# Tuning a minibinder against a DUF1330 protein

The starting design is a 64-residue minibinder that rests two helices against a DUF1330 domain-containing protein from Pseudomonadota.

Target: MSDKVYVIANFEISNSEEFRNYEKGFFGILKKHGGEFITFDDTPEKIEGEELKGRVAMWTFNSKNEFDSWYNDEEYQKLSKDHRHPNSVMHNLSVIKSLG

Starting design: SEPERVRRMAHREAAKVAGDPKKIYAIFNNLDVFELGTPEQRREAVAELERMGREIDADLAAQQ

In silico complex, binder last:
Amino acid sequence: MSDKVYVIANFEISNSEEFRNYEKGFFGILKKHGGEFITFDDTPEKIEGEELKGRVAMWTFNSKNEFDSWYNDEEYQKLSKDHRHPNSVMHNLSVIKSLG
Amino acid sequence: SEPERVRRMAHREAAKVAGDPKKIYAIFNNLDVFELGTPEQRREAVAELERMGREIDADLAAQQ
């Protein structure tokens, strides 16, 4: 039985140079909580429905608890406040359950 | 496009070495050089990212 969760994010980057500082710190904090980066796409192709705005990125954690530990990590929150929030617009950040 | 390909390459390699901040910084510094540099610097940055990717793959394959 898998407790794995997937994280889906859709966001627009308004200042790529400054956002890079978030990217540089993202991977290490993700790894600290057992997370793994899956992919991103800056130009997702719409097939049906509303257009996604900007980048879609996906990563995963072994459980919701590890997602919570990551998201509530003071180091992550500082990285996010300093570099993600002022340089992007988050349209959707969601946690998706695994089928097992 | 070449810029998209290089950005994706950098993120793919960073994910493989997520626990090593020196390698992560080196990868993204090369991406910065690609995005901001002269044509020669861009070619060198791509070559370095590709070399780093081969080294990372070899290191991972050597782990048992």
């Amino acid at each position: 039985m898998s407790d794995k969760v997937y994280v889906i994010a859709n966001f627009e980057i308004s200042n790529s140079e400054e956002f890079r500082n978030y990217e540089k710190g993202f991977f290490g904090i993700l790894k600290k909580h057992g997370g793994e980066f899956i992919t991103f796409d800056d130009t997702p192709e719409k097939i049906e429905g509303e257009e996604l705005k900007g980048r879609v990125a996906m990563w995963t954690f072994n459980s919701k608890n590890e997602f919570d530990s990551w998201y509530n990590d003071e180091e992550y929150q500082k990285l996010s406040k300093d570099h993600r929030h002022p340089n992007s617009v988050m349209h959707n950040l969601s946690v998706i359950k695994s089928l097992g | 496009s070449e810029p998209e390909r290089v950005r994706r390459m950098a993120h793919r390699e960073a994910a493989k070495v997520a626990g090593d901040p020196k390698k992560i910084y080196a990868i993204f510094n090369n991406l910065d050089v690609f995005e901001l540099g002269t044509p020669e610097q861009r070619r060198e940055a791509v070559a370095e990212l590709e070399r780093m990717g081969r080294e990372i793959d070899a290191d991972l394959a050597a782990q048992q």

The binder's first helix covers an aromatic patch formed by target Phe27, Phe37 and Phe40. Its second lies against a target helix, where binder Phe28 packs and binder Asp32 and Glu35 form salt bridges. The structures and binding effects described here may be plausible, but all are computed, not measured.

Each mutant is compared with the baseline, the best design so far.

## 1. L36R

Problem: What does L36R, in the second helix, do?

Solution: Predicted affinity rises, and Arg36 joins the baseline. Leucine only grazes target Glu17, whereas arginine packs against it. A long, positive side chain probably suits this acidic neighbor better.

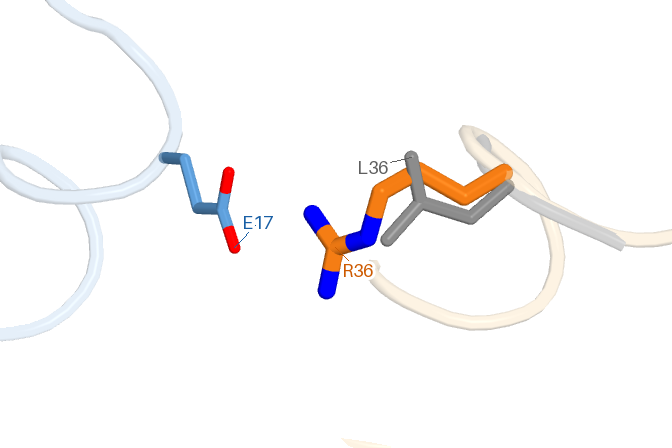
L36R beside target Glu17, with the old side chain gray, the new one orange and target residues blue. Only one of the repeated predictions is pictured each time, with dashes for its possible hydrogen bonds; the text goes by what most predictions agree on, which may be fewer bonds.

## 2. A14R

Problem: How does A14R, in the first helix, fare?

Solution: The calculation strongly disfavors it. Binder Ala14 rests on target Phe27, but the mutant has no reliable placement. There may be too little room for a long, charged side chain.

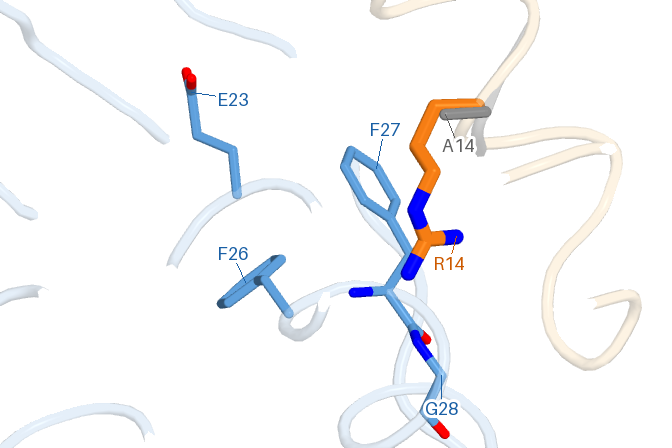
A14R overlaid on the baseline pose, with target Glu23, Phe26, Phe27 and Gly28.

## 3. A15L

Problem: What follows from A15L, one residue along?

Solution: Predicted affinity falls sharply. Leucine touches target Phe27 and Phe37 just as alanine does, so the contacts leave the loss unexplained.

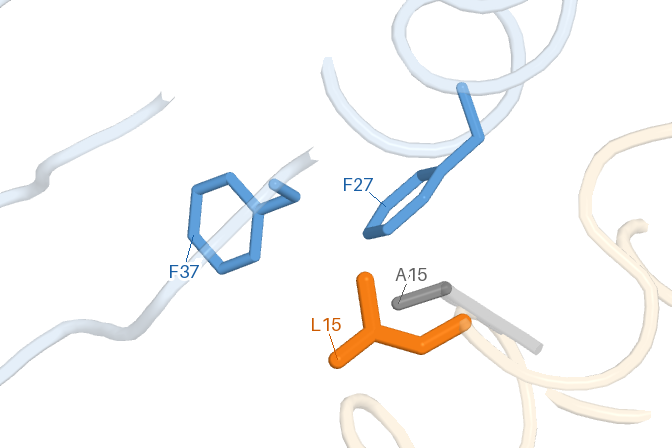
A15L with target Phe27 and Phe37.

## 4. A15G+L31D

Problem: A15G+L31D alters both helices. What happens?

Solution: The pair is heavily disfavored, and no dependable bound arrangement emerges. In the baseline, binder Ala15 meets target Phe27 and Phe37, and binder Leu31 lies against target Arg20. Glycine may loosen the helix and aspartate may sacrifice nonpolar packing, but their effects cannot be separated.

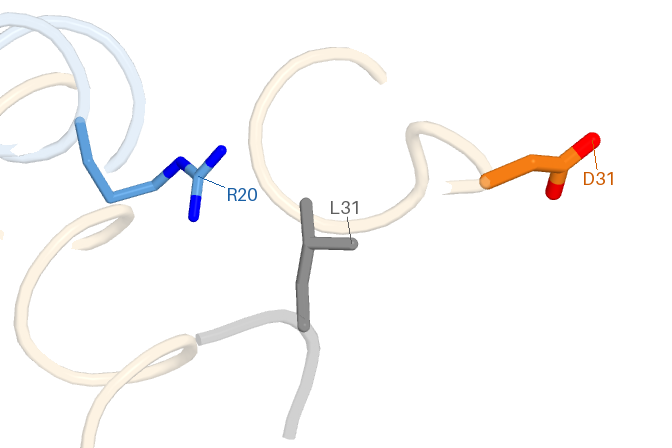
L31D overlaid on the baseline pose, with target Arg20.

## 5. A18L+D32E

Problem: What comes of A18L+D32E, in the loop and second helix?

Solution: Predicted affinity falls steeply. Binder Ala18 normally nestles against target Phe27 and Lys31, while binder Asp32 forms salt bridges with target Arg20 and Lys24. With both enlarged, the binder's position is uncertain, and either substitution could be responsible.

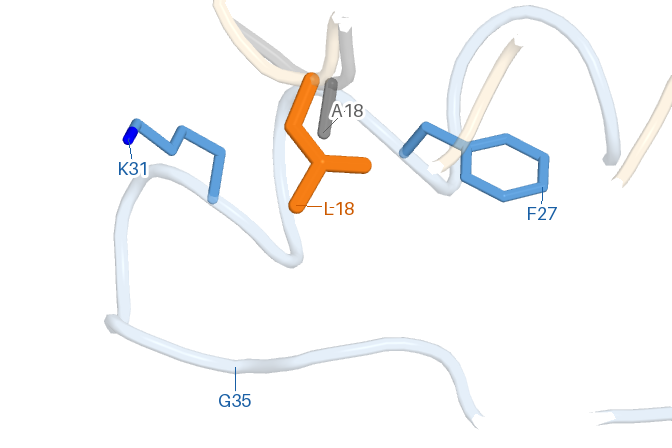
A18L with target Phe27, Lys31 and Gly35.

## 6. F28N

Problem: F28N trades a second-helix ring for a small amide. With what result?

Solution: The mutant is strongly disfavored. Binder Phe28 spans target Arg20, Glu23, Lys24 and Phe27, and asparagine yields no trustworthy complex, probably because that broad nonpolar surface is gone.

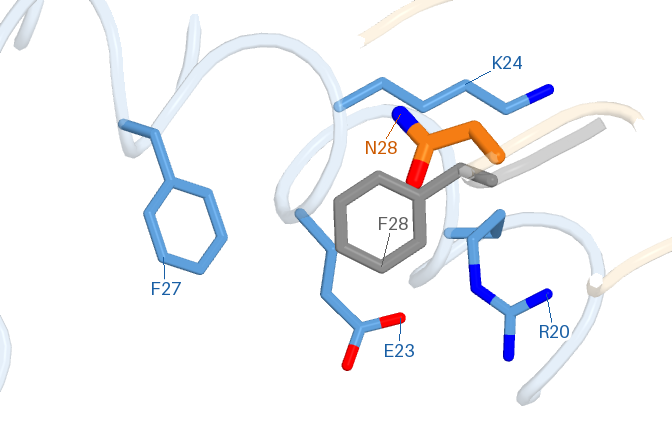
F28N overlaid on the baseline pose, with target Arg20, Glu23, Lys24 and Phe27.

## 7. A14Q

Problem: How does the uncharged substitution A14Q compare with the baseline?

Solution: Predicted affinity falls far below it. Alanine sits against target Phe27, whereas glutamine, like arginine, leaves the binding mode unresolved. Length or polarity, rather than charge alone, seems to be the difficulty.

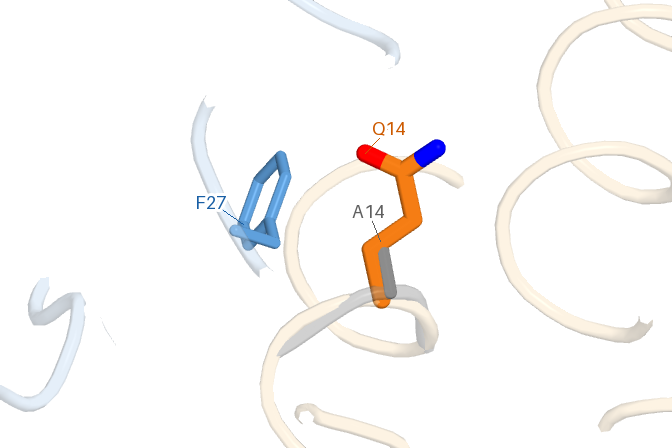
A14Q overlaid on the baseline pose, with target Phe27.

## 8. H11F

Problem: What is the effect of H11F, in the first helix?

Solution: The calculation favors it, and Phe11 is carried forward. Histidine hydrogen-bonds to target Glu23 and touches Phe27 and Phe40. Phenylalanine gives up that bond but packs against all three and target Phe37, suggesting a better match to the aromatic patch.

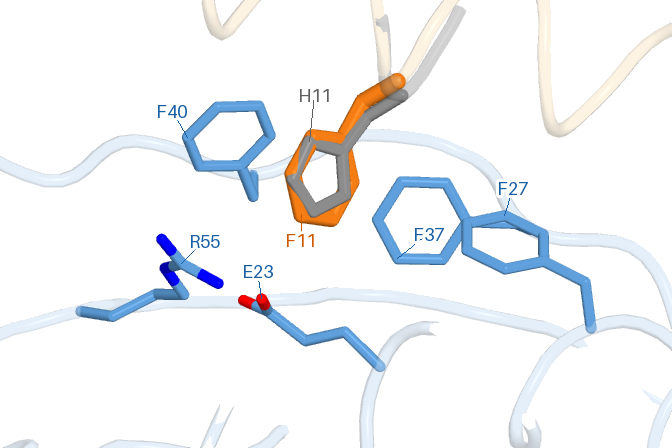
H11F with target Glu23, Phe27, Phe37, Phe40 and Arg55.

## 9. R7E+I24V

Problem: R7E+I24V reverses a first-helix charge and trims a second-helix side chain. Which way does the prediction move?

Solution: Predicted affinity rises, and both substitutions enter the baseline. Binder Arg7 pairs with target Asp42 but lies near target Arg55. Glu7 instead pairs with Arg55 and packs against target Phe40, despite the target's nearby acids Glu23 and Asp42. Binder Val24 keeps isoleucine's contact with target Phe27 but not Lys24. Neither substitution can be credited alone.

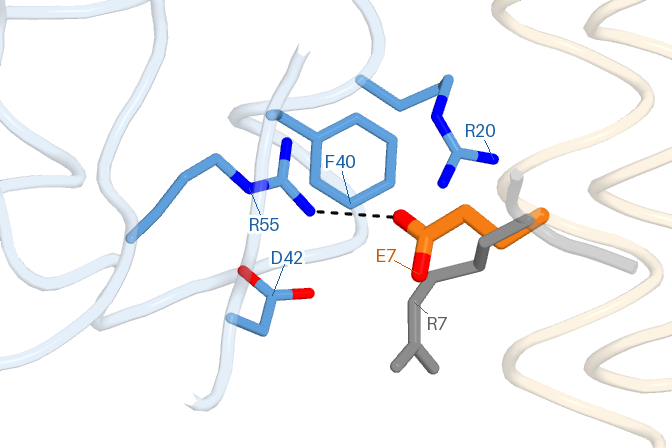
R7E with target Arg20, Phe40, Asp42 and Arg55.

## 10. F28E

Problem: What if F28E adds an acid to the second helix?

Solution: Predicted affinity falls greatly. Glutamate gains a salt bridge to target Arg20, but loses the ring's packing against target Glu23 and Phe27 and brings like charge near Glu23. The bridge apparently cannot compensate.

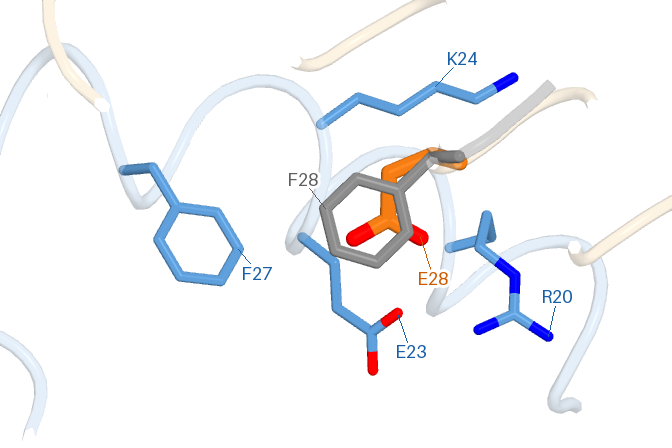
F28E with target Arg20, Glu23, Lys24 and Phe27.

## 11. F11G

Problem: How does the calculation respond to F11G?

Solution: It strongly disfavors the mutant and cannot place it with confidence. Glycine removes the ring that contacts target Glu23 and the aromatic patch, and may also destabilize the helix.

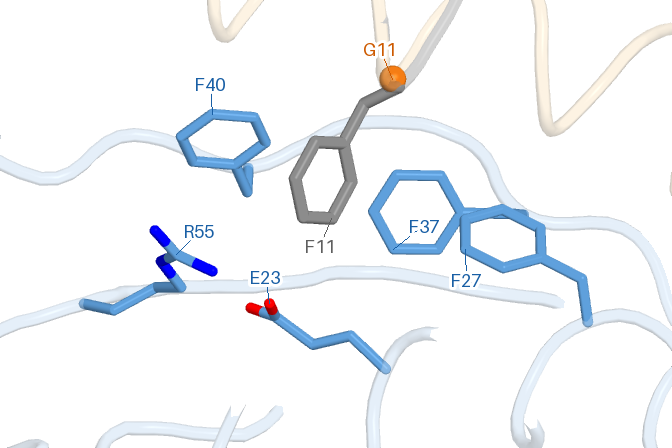
F11G overlaid on the baseline pose, with target Glu23, Phe27, Phe37, Phe40 and Arg55.

## 12. A15M+N29V

Problem: What does A15M+N29V, one substitution per helix, do?

Solution: Predicted affinity falls. Binder Ala15 now only brushes target Phe27 and Phe37, while methionine packs against Phe37 and Ile38. Binder Val29 loses asparagine's hydrogen bond to target Lys24. Either change might outweigh a new salt bridge between binder Arg36 and target Glu17.

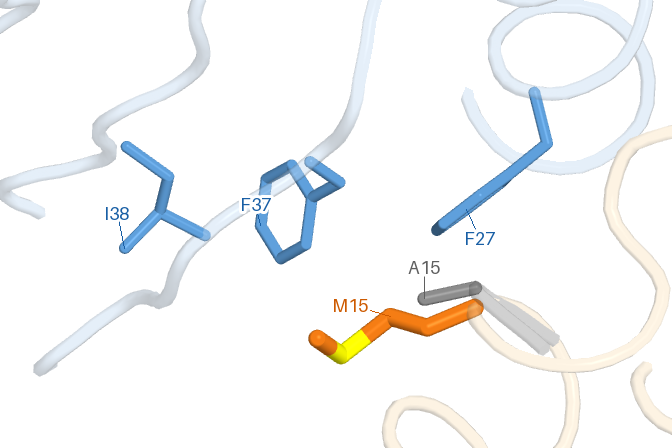
A15M with target Phe27, Phe37 and Ile38.

## 13. A14V

Problem: A14V introduces a branched side chain. What changes?

Solution: Predicted affinity holds about level, so Ala14 stays. Valine also rests on target Phe27, though binder Val24 loses touch with that ring. Compact nonpolar residues appear acceptable here.

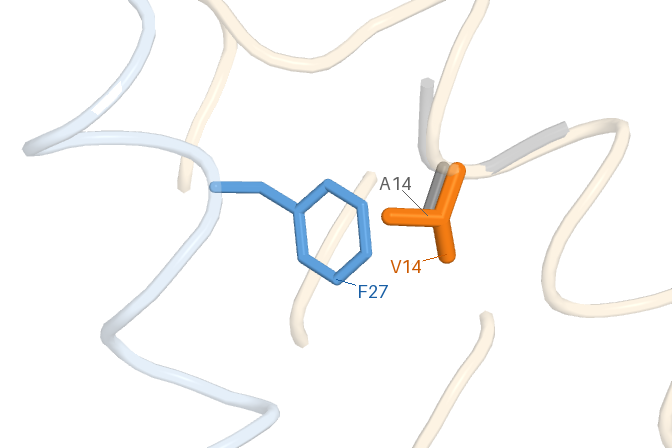
A14V with target Phe27.

## 14. N29P

Problem: How does N29P fare in the second helix?

Solution: It is heavily disfavored. The hydrogen bond to target Lys24 disappears, and proline makes no lasting target contact and may distort the helix. Elsewhere, binder Glu4 gains packing and a backbone hydrogen bond with target Asp42, bringing like charges together.

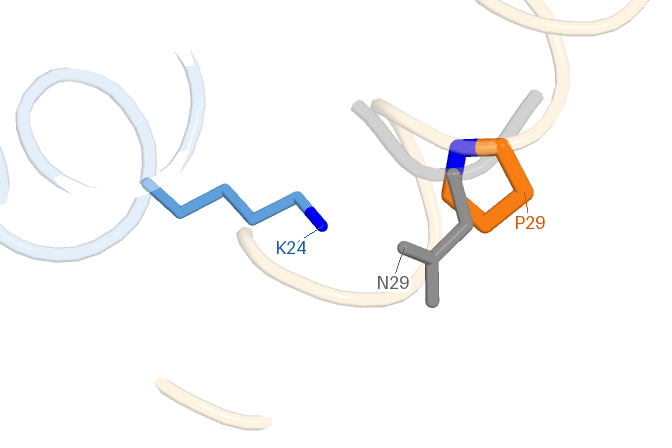
N29P with target Lys24.

## 15. V24W

Problem: What results from the larger side chain of V24W?

Solution: Predicted affinity falls sharply. Tryptophan keeps valine's contact with target Phe27, reaches target Gly28 and hydrogen-bonds to the backbone of target Lys24. However, binder Ala18 loses target Phe27 and Lys31, and binder Phe28 loses target Glu23, suggesting that the bulk displaces neighbors.

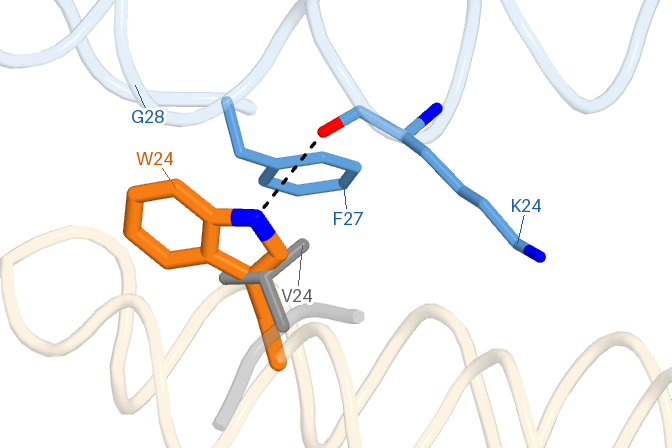
V24W with target Lys24, Phe27 and Gly28.

## 16. F11Y

Problem: F11Y adds a hydroxyl. Does it matter?

Solution: The calculation is essentially indifferent, and Phe11 remains. Tyrosine preserves the packing and adds hydrogen bonds to target Glu23 and Arg55, which perhaps only repay the cost of taking the hydroxyl out of water.

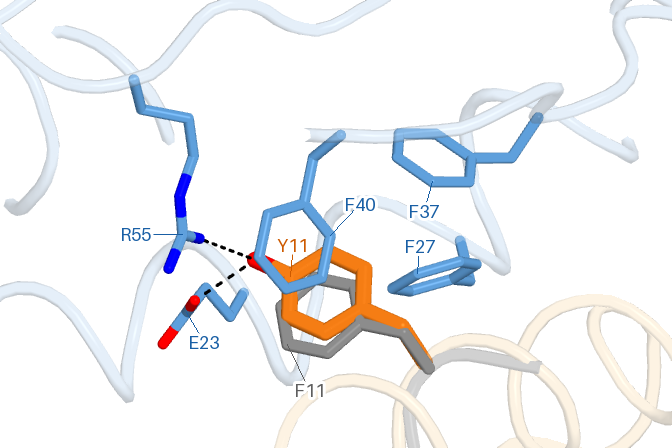
F11Y with target Glu23, Phe27, Phe37, Phe40 and Arg55.

## 17. F28Y

Problem: What does the same addition do in F28Y?

Solution: Predicted affinity falls steeply. Tyrosine keeps all of phenylalanine's packing partners, and binder Arg36 gains a salt bridge to target Glu17, so the contacts do not account for the result.

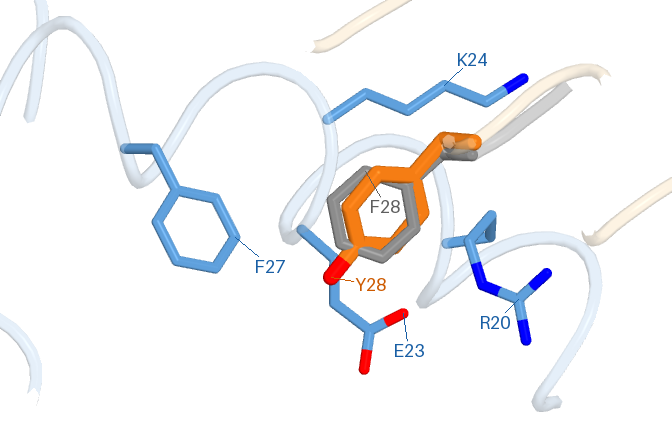
F28Y with target Arg20, Glu23, Lys24 and Phe27.

## 18. F28N

Problem: How does F28N behave on the current baseline?

Solution: Again the calculation strongly disfavors it. Of the ring's partners, asparagine retains only target Lys24. The lost packing probably outweighs the salt bridge gained between binder Arg36 and target Glu17.

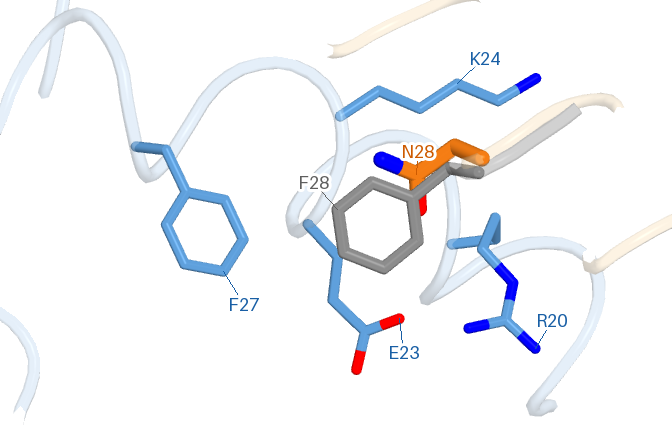
F28N with target Arg20, Glu23, Lys24 and Phe27.

## What the target wants

The best design is mutant 9, carrying R7E+H11F+I24V+L36R. Its predicted affinity is far above the starting design's, and its interface is modelled with confidence.

Final design: SEPERVERMAFREAAKVAGDPKKVYAIFNNLDVFERGTPEQRREAVAELERMGREIDADLAAQQ

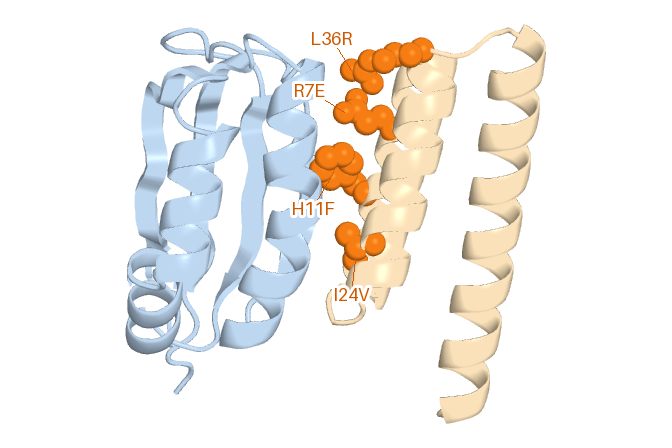
The final complex, with the target pale blue, the binder pale orange and the side chains of R7E+H11F+I24V+L36R as orange spheres.

The predictions favor two aromatic anchors on the binder: phenylalanine or tyrosine at position 11, over the aromatic patch, and phenylalanine at 28, against the target helix. Around target Phe27 they favor compact nonpolar binder residues: alanine or valine at 14, Val24, and the original Ala15 and Ala18, although position 18 is varied only within a pair.

Around this core, the favored design matches charges, with binder Glu7 facing target Arg55, Asp32 facing target Arg20 and Lys24, Glu35 facing target Arg20, and Arg36 facing target Glu17. It also keeps hydrogen bonds from binder Arg8 to the target's Phe40 backbone and from binder Asn29 to target Lys24.

The predictions disfavor glycine at binder position 11, long polar residues at 14, leucine at 15, tryptophan at 24, proline at 29 and every replacement tried at 28, even tyrosine.